The binder covers a surface made of beta strand, neighbouring helices and a C-terminal stretch of loop on its target, a SecB-like chaperone from Corynebacterium. It is a 67-residue minibinder with a helix and four strands, the last of which pairs with the target's strand.

Target sequence: MAINCAPQDELRVQAGRIAGNANLRDIRLTQSDVRLHFVPNPTASLSVELDISPEAEIAPAIGDSAGLLLVSCGFSVTISSDAEDVTDSVATLQSEFTAAFTHTLFDEASDEELEAFANTTGLFALYPYAREYISDCTRRLGLPTLVLDLFKP

Starting binder: MLDLESDIEAFFDFAYEAYPIDDDYEVEYEEEGDEIYLIIYDKDGNYQMTLIYNEKTRHYRIRRKLN

Backbone model:
């Protein structure tokens, strides 16, 4: 069965107009909340759900500073025990990374073009940083290290 | 450089490259509502991972075992 790419085809065209003129200037962690809720049994089977939610916005020019296109992406990790009697998560890792791009045409971008950019160029720029951060956090929590291999750098 | 067409293709290409069909893994494809599911099993039939893309929200979700 063919995968339906009709909405993605429209986003690809819109993102291409913006992506061709965007220059990545900065990536930083803008929010983090990391919690170990309890220490699991060393033999417990653990599972993970990761939610990835990219968004884009324009930070308009201020004085002599050019405007910026900001892509913020939430990486929400929930680690759970597979035991039947455990309903609480073992750990939660909420992080947000923000990429800043310069672009001479950002002030004409539509919401659809911004959304397309966030889901493509923005997300793929941020993903390796989130991968390293999440791996580091799970290790520091004393849990098996989580390595996200979904999108290769 | 990646473009928009490749975010879905990169998602699936990564899954297939990391879990290649006919080598070490089997990948099942399912659709439900606005979501596309890729369910990955190893060659012995053991569940490995579920990759989920929501076409309406454009959220990506990944479920897997940690240990």
């Amino acid at each position: 069965m063919a995968i339906n790419c009709a909405p993605q085809d429209e986003l690809r065209v819109q993102a291409g107009r913006i992506a061709g003129n965007a220059n990545l200037r900065d990536i930083r962690l803008t929010q983090s909340d990391v919690r170990l809720h309890f220490v699991p049994n060393p033999t417990a089977s653990l599972s993970v759900e990761l939610d990835i939610s990219p968004e884009a916005e324009i930070a308009p020019a201020i004085g002599d500073s050019a405007g910026l296109l900001l892509v913020s992406c939430g990486f929400s990790v929930t680690i759970s025990s597979d035991a039947e009697d455990v309903t609480d998560s073992v750990a939660t890792l909420q992080s947000e990374f923000t990429a800043a791009f310069t672009h001479t045409l950002f002030d004409e971008a539509s919401d659809e073009e911004l959304e397309a950019f966030a889901n493509t160029t923005g997300l793929f720029a941020l993903y390796p940083y989130a991968r390293e951060y999440i791996s580091d956090c799970t290790r520091r929590l004393g849990l098996p290290t989580l390595v996200l291999d979904l999108f290769k750098p | 450089m990646l473009d928009l067409e490749s975010d879905i293709e990169a998602f699936f290409d990564f899954a297939y490259e990391a879990y290649p069909i006919d080598d070490d893994y089997e990948v099942e494809y399912e659709e439900e509502g606005d979501e596309i599911y890729l369910i990955i099993y190893d060659k012995d039939g053991n569940y490995q991972m579920t990759l989920i893309y929501n076409e309406k929200t454009r959220h990506y979700r990944i479920r897997r075992k940690l240990n």

All structures and outcomes here are computed predictions, untested by experiment. Each step makes one or more swaps in the baseline, the best design so far. Residues belong to the binder unless marked as the target's.

Problem: R58, on the fourth strand, forms a salt bridge with target E115. Is R58→V a good idea or a bad idea for binding?

Solution: A bad idea; predicted binding drops. Valine only grazes target E115 and N119, and the binder shifts. A short, uncharged side chain probably cannot replace arginine's long reach to the acid.

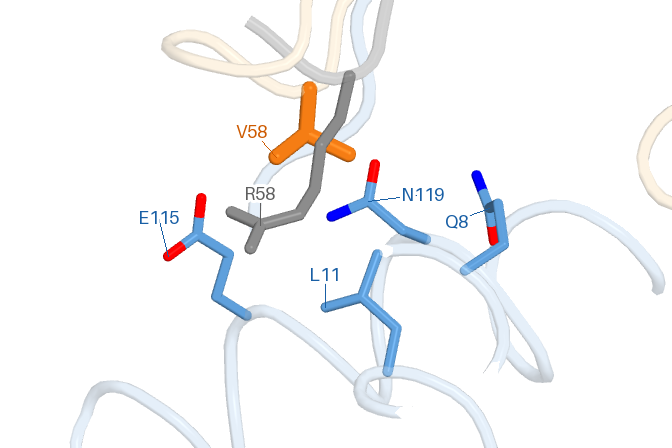
R58→V near target E115 and N119, with the old side chain gray, the new one orange and target residues blue. In every panel, a dashed line is a polar contact in that particular model; a bond that most other predictions lack is treated as absent in the text.

Problem: D13 and A18, in the helix, make no lasting target contact, while R64 on the fourth strand hydrogen-bonds to the backbone of target V48 and V147. Does D13→Y/A18→I/R64→M strengthen or weaken the complex?

Solution: It strengthens the modelled complex and becomes the baseline. Y13 meets target R12, A15 and F124, and I18 meets target F124 and Y127. M64 keeps the V48 backbone bond and leans on target L146. Covering these largely hydrophobic patches plausibly helps, though no swap can be credited alone.

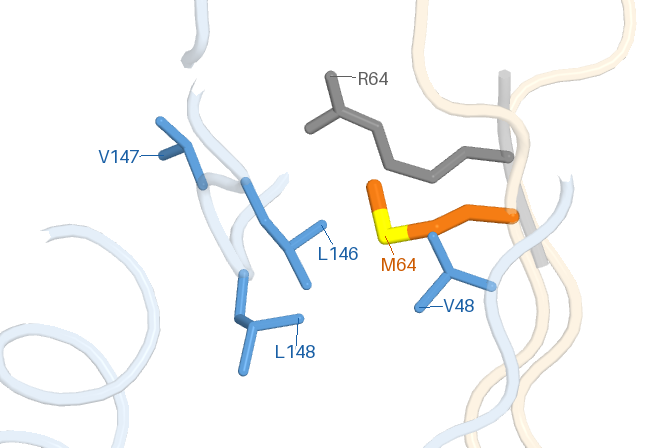
R64→M among target V48, L146, V147 and L148.

Problem: I18 touches target F124 and Y127. On the fourth strand, H59 hydrogen-bonds to target D51, and L66 nestles among target L46, V48, I79, P144 and L146. What does I18→R/H59→P/L66→F do to the interaction?

Solution: It loosens the predicted interaction drastically, and the binder can no longer be placed reliably. Any swap could be responsible: arginine brings charge to an aromatic patch, proline tends to disrupt strands, and phenylalanine may crowd the pocket.

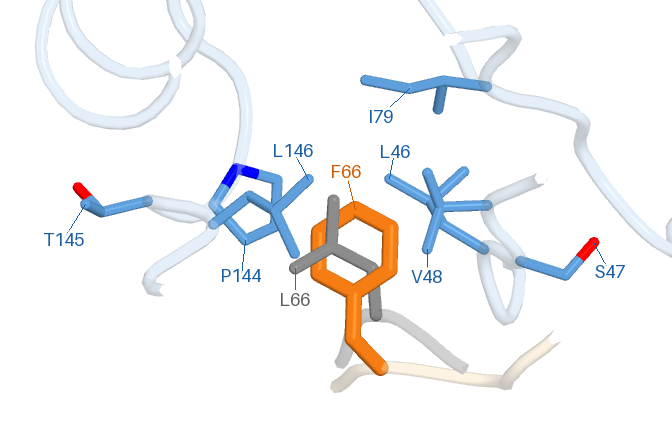
L66→F with target L46, V48, I79, P144 and L146.

Problem: In the helix, Y16 touches target I3, C5 and Q8, and E17 pairs with target R12. K65, on the fourth strand, bonds to target S47 and D82. Which way does affinity move with Y16→W/E17→W/K65→S?

Solution: Downward, in the prediction. W17 finds target Y127, P128 and L150, but W16 has no regular partner, S65 loses lysine's bonds, and I18 leaves target F124. The new aromatic contacts apparently do not repay those losses.

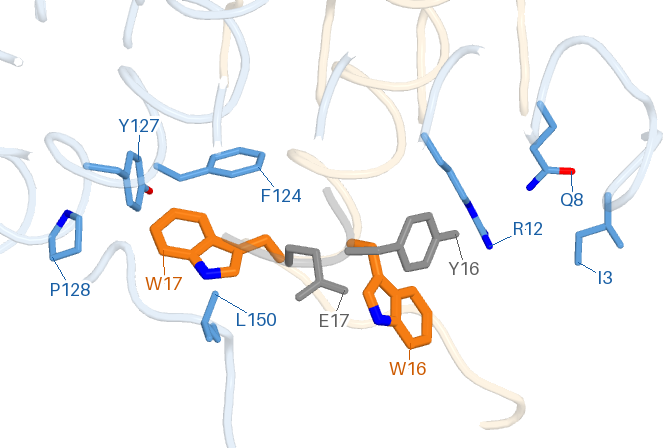
Y16→W and E17→W with target I3, Q8, R12, Y127, P128 and L150.

Problem: Helix residue A10 brushes target T120 and F124, while R58 bridges to target E112 and E115. Is A10→R/R58→E neutral for binding?

Solution: No, it is predicted to be detrimental. R10 takes up a salt bridge with target E115, but E58 puts a negative charge beside that same acid. Together with the valine result, this suggests that position 58 benefits from a positive charge.

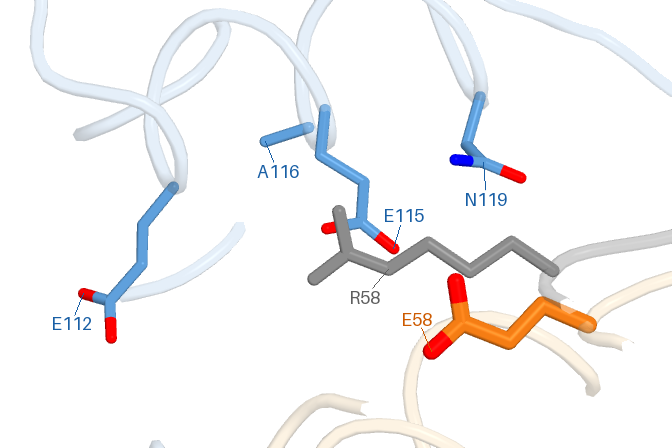
R58→E near target E112, E115 and N119.

Problem: Y19, in the loop after the helix, touches target Y127 and L148 through L150. Y60 rests on target I52 and L123, and M64 on target L146. Is binding lost with Y19→N/Y60→W/M64→F?

Solution: Yes, predicted binding declines. N19 hydrogen-bonds to the backbone of target D149 and L150, and F64 reaches target V48 and L148 as well as L146. However, N19 gives up target Y127, and W60 retains only its backbone bond. Losing that hydrophobic packing may outweigh the gains.

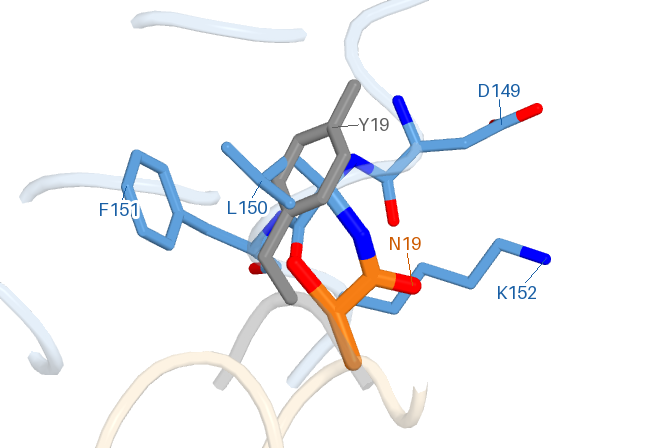
Y19→N beside target D149, L150 and F151, with the old binder laid onto the new pose.

Problem: R61, midway along the fourth strand, forms a salt bridge with target E49 and lies against target D51. Is R61→D a good or bad idea?

Solution: A very bad one; computed affinity falls steeply. Aspartate sits close to target E49, and the binder moves, pulling Y25 and I40 off target L150. Turning attraction into repulsion on this acidic face is the likely cause.

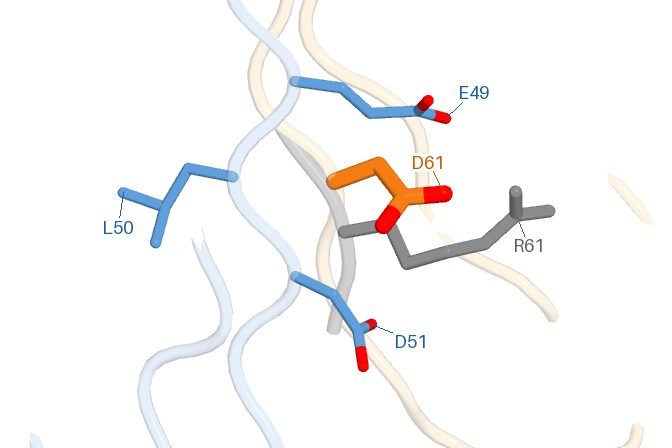
R61→D opposite target E49, L50 and D51.

Problem: Early in the helix, I8 has no regular target partner, E9 touches target L11, and F12 just skims it. Does I8→F/E9→D/F12→G strengthen or weaken the complex?

Solution: Neither; predicted binding is about the same, and the baseline stays. None of the new residues holds a target contact, which suggests that these positions contribute little to the interface.

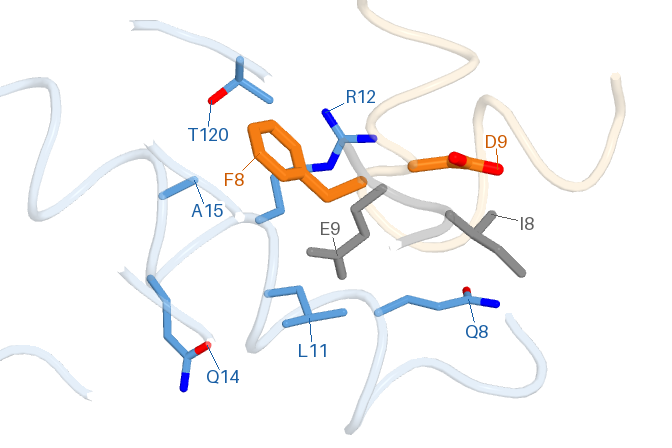
I8→F and E9→D near target Q8, L11, R12 and Q14.

Problem: Y25, on the first strand, lies against target L150 and hydrogen-bonds to its backbone. Y60 rests on target I52 and L123, and L66 fills its hydrophobic pocket. What does Y25→M/Y60→W/L66→W do to the interaction?

Solution: It greatly loosens the modelled interaction. M25 loses contact, while W60 keeps target I52 and L123. W66 spreads to target T138, L143 and T145, yet the binder shifts and its helix loses target R12. The missing tyrosine hydroxyl or the extra bulk could be responsible; a wider footprint need not mean a better fit.

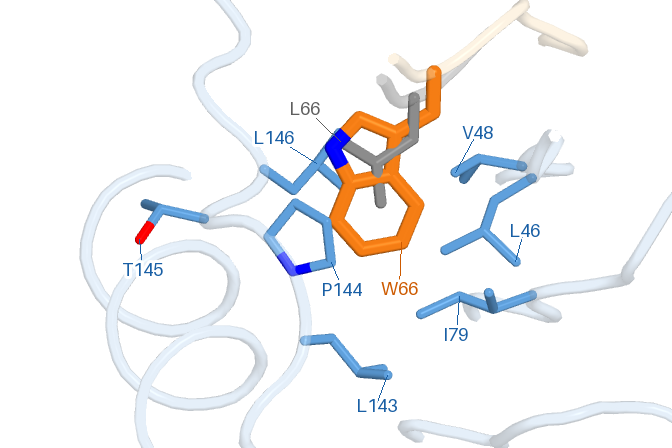
L66→W among target L46, V48, I79 and L143 through L146.

Problem: E17 pairs with target R12, and M64 leans on target L146. In which direction does affinity move with E17→K/M64→I?

Solution: Sharply downward, by prediction. K17 trades the salt bridge for contact with target F151. I64 keeps its backbone bond but loses target L146, and I18 leaves target F124. The charge reversal may hurt, as may isoleucine's shorter, branched shape.

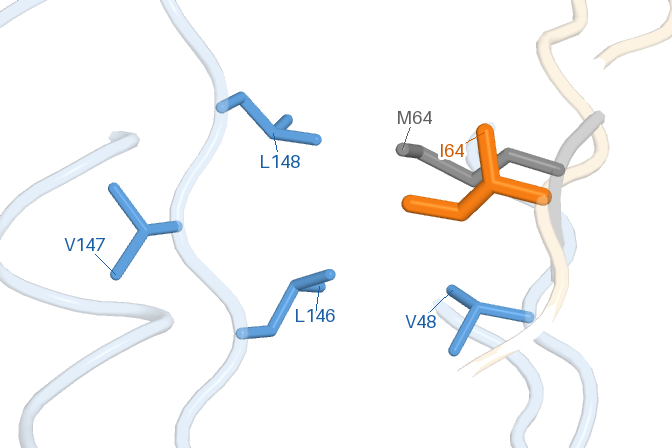
M64→I beside target V48, L146 and L148.

Problem: In the helix, D3 sits near the like-charged target E112, E9 touches target L11, and E17 pairs with target R12. Is D3→R/E9→V/E17→D a neutral change?

Solution: Yes, roughly neutral in the prediction, so the baseline stands. R3 and V9 find no lasting partners, and D17 ends up near target D149, another acid. The bridge to target R12 therefore seems dispensable, although relief of repulsion at position 3 could mask a cost.

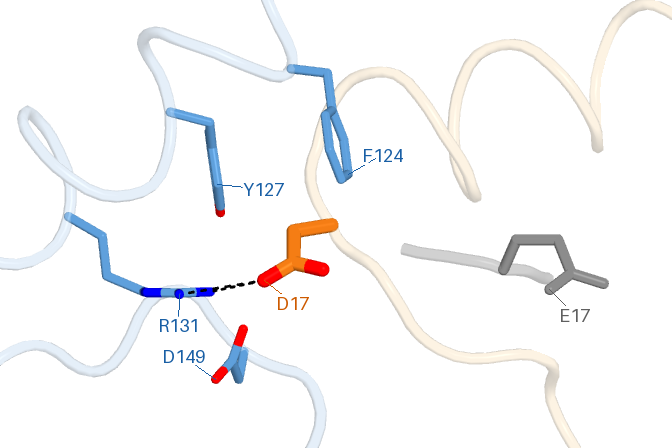
E17→D with target F124, Y127, R131 and D149, the old binder laid onto the new pose.

Problem: On the fourth strand, I62 pairs with the backbone of target L50 and touches target L50 and Y127. K65 bonds to target S47 and D82. Is binding lost with I62→V/K65→Y?

Solution: No, predicted binding is gained, and this is the new baseline. V62 keeps target L50 but lets go of Y127, while Y65 lies against target S47 without lysine's bonds. Both residues suit beta strands, but the contacts alone do not explain the gain.

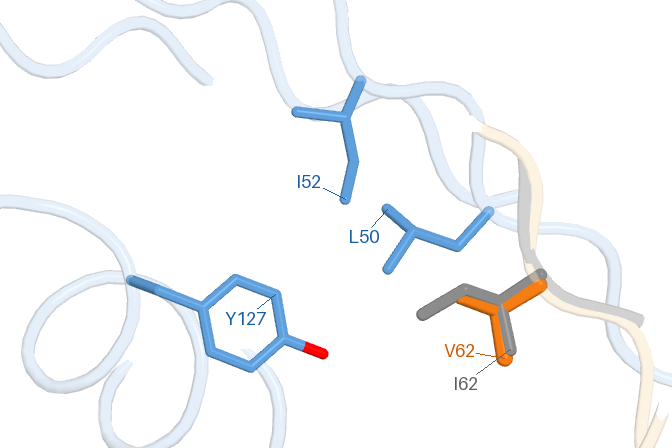
I62→V with target L50, I52 and Y127.

Problem: M1, at the binder's tip, grazes target E112 and E115, and E17 now touches target F124. Is M1→N/E17→R a good idea or a bad one?

Solution: A bad one; expected affinity falls a long way. N1 is out of contact, and R17 touches target F124 and F151. Y19 loses its hydrogen bond to target Y127, and Y25 leaves target L150. As with lysine, a positive residue at 17 may unsettle the grip on the target's tail.

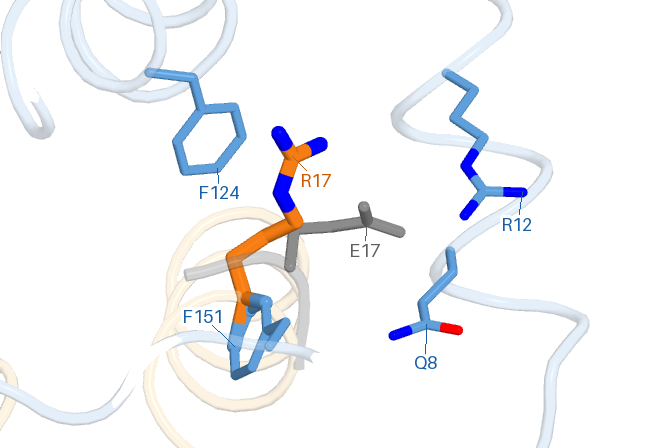
E17→R near target Q8, R12, F124 and F151.

Problem: E9 touches target L11 near the like-charged target E10, F12 touches target I3, and E17 touches target F124. Does E9→Q/F12→Y/E17→F strengthen or weaken the complex?

Solution: It weakens the computed complex. Q9 keeps target L11, Y12 moves to target P7, and F17 merely brushes target Q8. Positions 9 and 12 tolerate earlier swaps, so suspicion falls on 17, without proof.

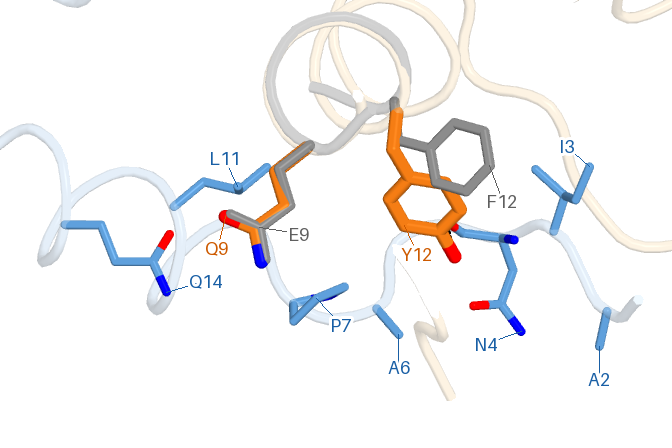
E9→Q and F12→Y near target I3, P7, L11 and Q14.

Problem: E17 touches target F124, and L66 sits among target L46, V48, I79, P144 and L146. What does E17→D/L66→V do to the interaction?

Solution: The predicted interaction becomes much looser. D17 still touches target F124, but V66 keeps only its backbone bond and contact with target V48. Since aspartate at 17 appears in an earlier neutral step, an underfilled pocket at 66 is the likelier cause.

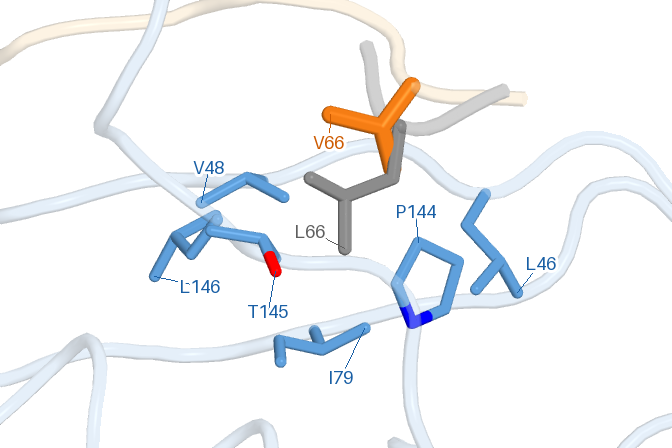
L66→V among target L46, V48, I79, P144 and L146.

Problem: Y19 hydrogen-bonds to target Y127 and also touches target L148, D149 and L150. Which way does affinity move with Y19→L?

Solution: Upward in the prediction, giving a new baseline. L19 touches target Y127 and L150 and forms a backbone hydrogen bond with the latter. P20 gains target F151, and Y25 bonds to the backbone of target L150. Leucine probably lets the loop settle against the tail while keeping the Y127 contact that asparagine loses.

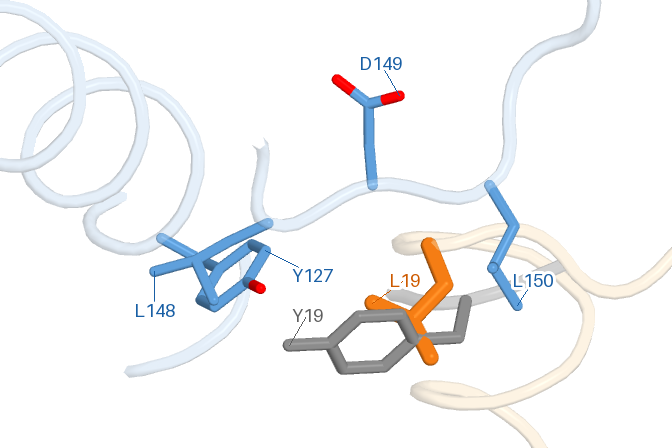
Y19→L with target Y127, L148, D149 and L150.

Problem: E9 now has no stable partner, M49 on the third strand touches target L150, and R61 bridges to target E49. Is E9→G/M49→F/R61→K neutral for binding?

Solution: No, it is strongly detrimental in the model. G9 skims target L11, and F49 stays on target L150, but L19 and Y25 lose their bonds to that residue. K61 touches target D51 without the salt bridge. Lysine may be a poor stand-in for arginine, or the larger ring may displace the tail.

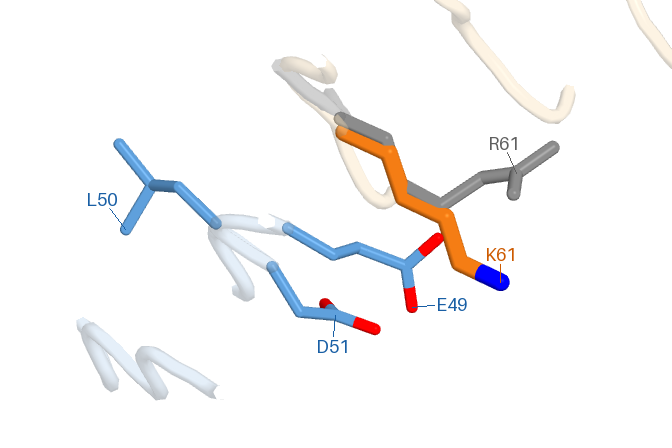
R61→K opposite target E49, L50 and D51.

Problem: In the helix, S6 makes no lasting contact and F14 rests on target F124 and Y127. V62 sits against target L50. Is binding lost with S6→F/F14→L/V62→I?

Solution: Yes, predicted binding declines heavily. F6 reaches target Q14 and I62 keeps target L50, but L14 leaves both aromatic rings and only grazes target L123. L19 and Y25 also lose their packing against target L150. The missing ring at 14 is a plausible cause, though it is not tested alone.

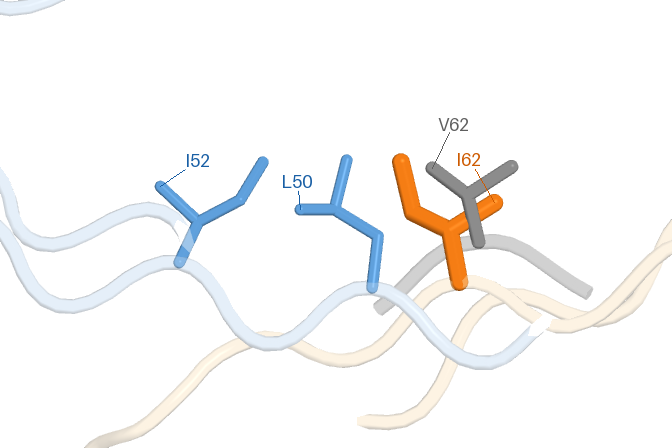
V62→I beside target L50 and I52.

Problem: L2 and E5, near the binder's N-terminus, have no regular partners, and A10 brushes target N119, T120 and F124. Is L2→Y/E5→A/A10→L a good or bad idea?

Solution: A bad idea; modelled binding drops. Y2 skims target L11 and Q14, A5 stays out of contact, and L10 meets target L11. These contacts offer no clear explanation.

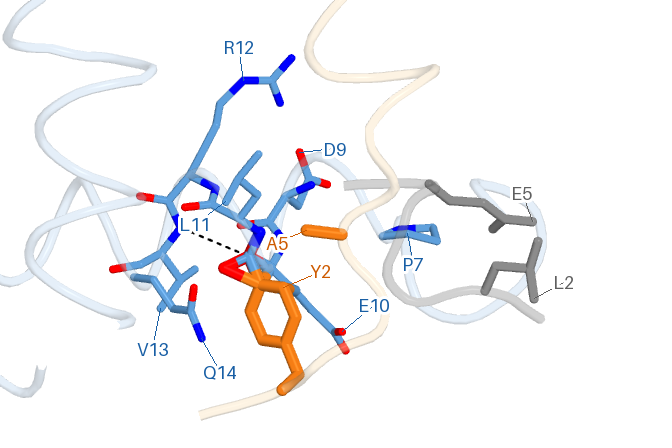
L2→Y and E5→A near target L11 and Q14, with the old binder laid onto the new pose.

The best design carries D13→Y/A18→I/Y19→L/I62→V/R64→M/K65→Y. It is predicted to bind far better than the starting binder, with a confidently modelled interface.

Final binder: MLDLESDIEAFFYFAYEILPIDDDYEVEYEEEGDEIYLIIYDKDGNYQMTLIYNEKTRHYRVRMYLN

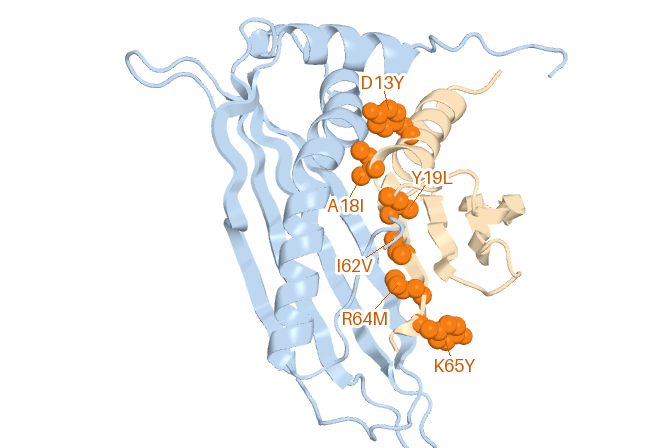
The final complex, with the target pale blue, the binder pale orange and side chains that differ from the start as orange spheres.

The predictions favor a binder whose strand pairs, through positions 60, 62, 64 and 66, with the backbone of target I52, L50, V48 and L46. These positions call for well-fitted, largely hydrophobic side chains: tyrosine, valine, methionine and leucine in the best design. Designs with a larger or smaller residue at 66 all fare much worse, though always with other swaps present. Arginines at 58, 61 and 63 meet the acidic target E115 and E49.

Beside the strand, the predictions favor aromatic or hydrophobic residues at 13, 14 and 18 to cover target F124 and Y127. L19, Y25, I40 and M49 gather around target L150, while D22 and D24 pair with target K152. They argue against acids at 58 and 61 and, less certainly, against positive or aromatic residues at 17, proline in the pairing strand, and added bulk that wins local contacts while dislodging others.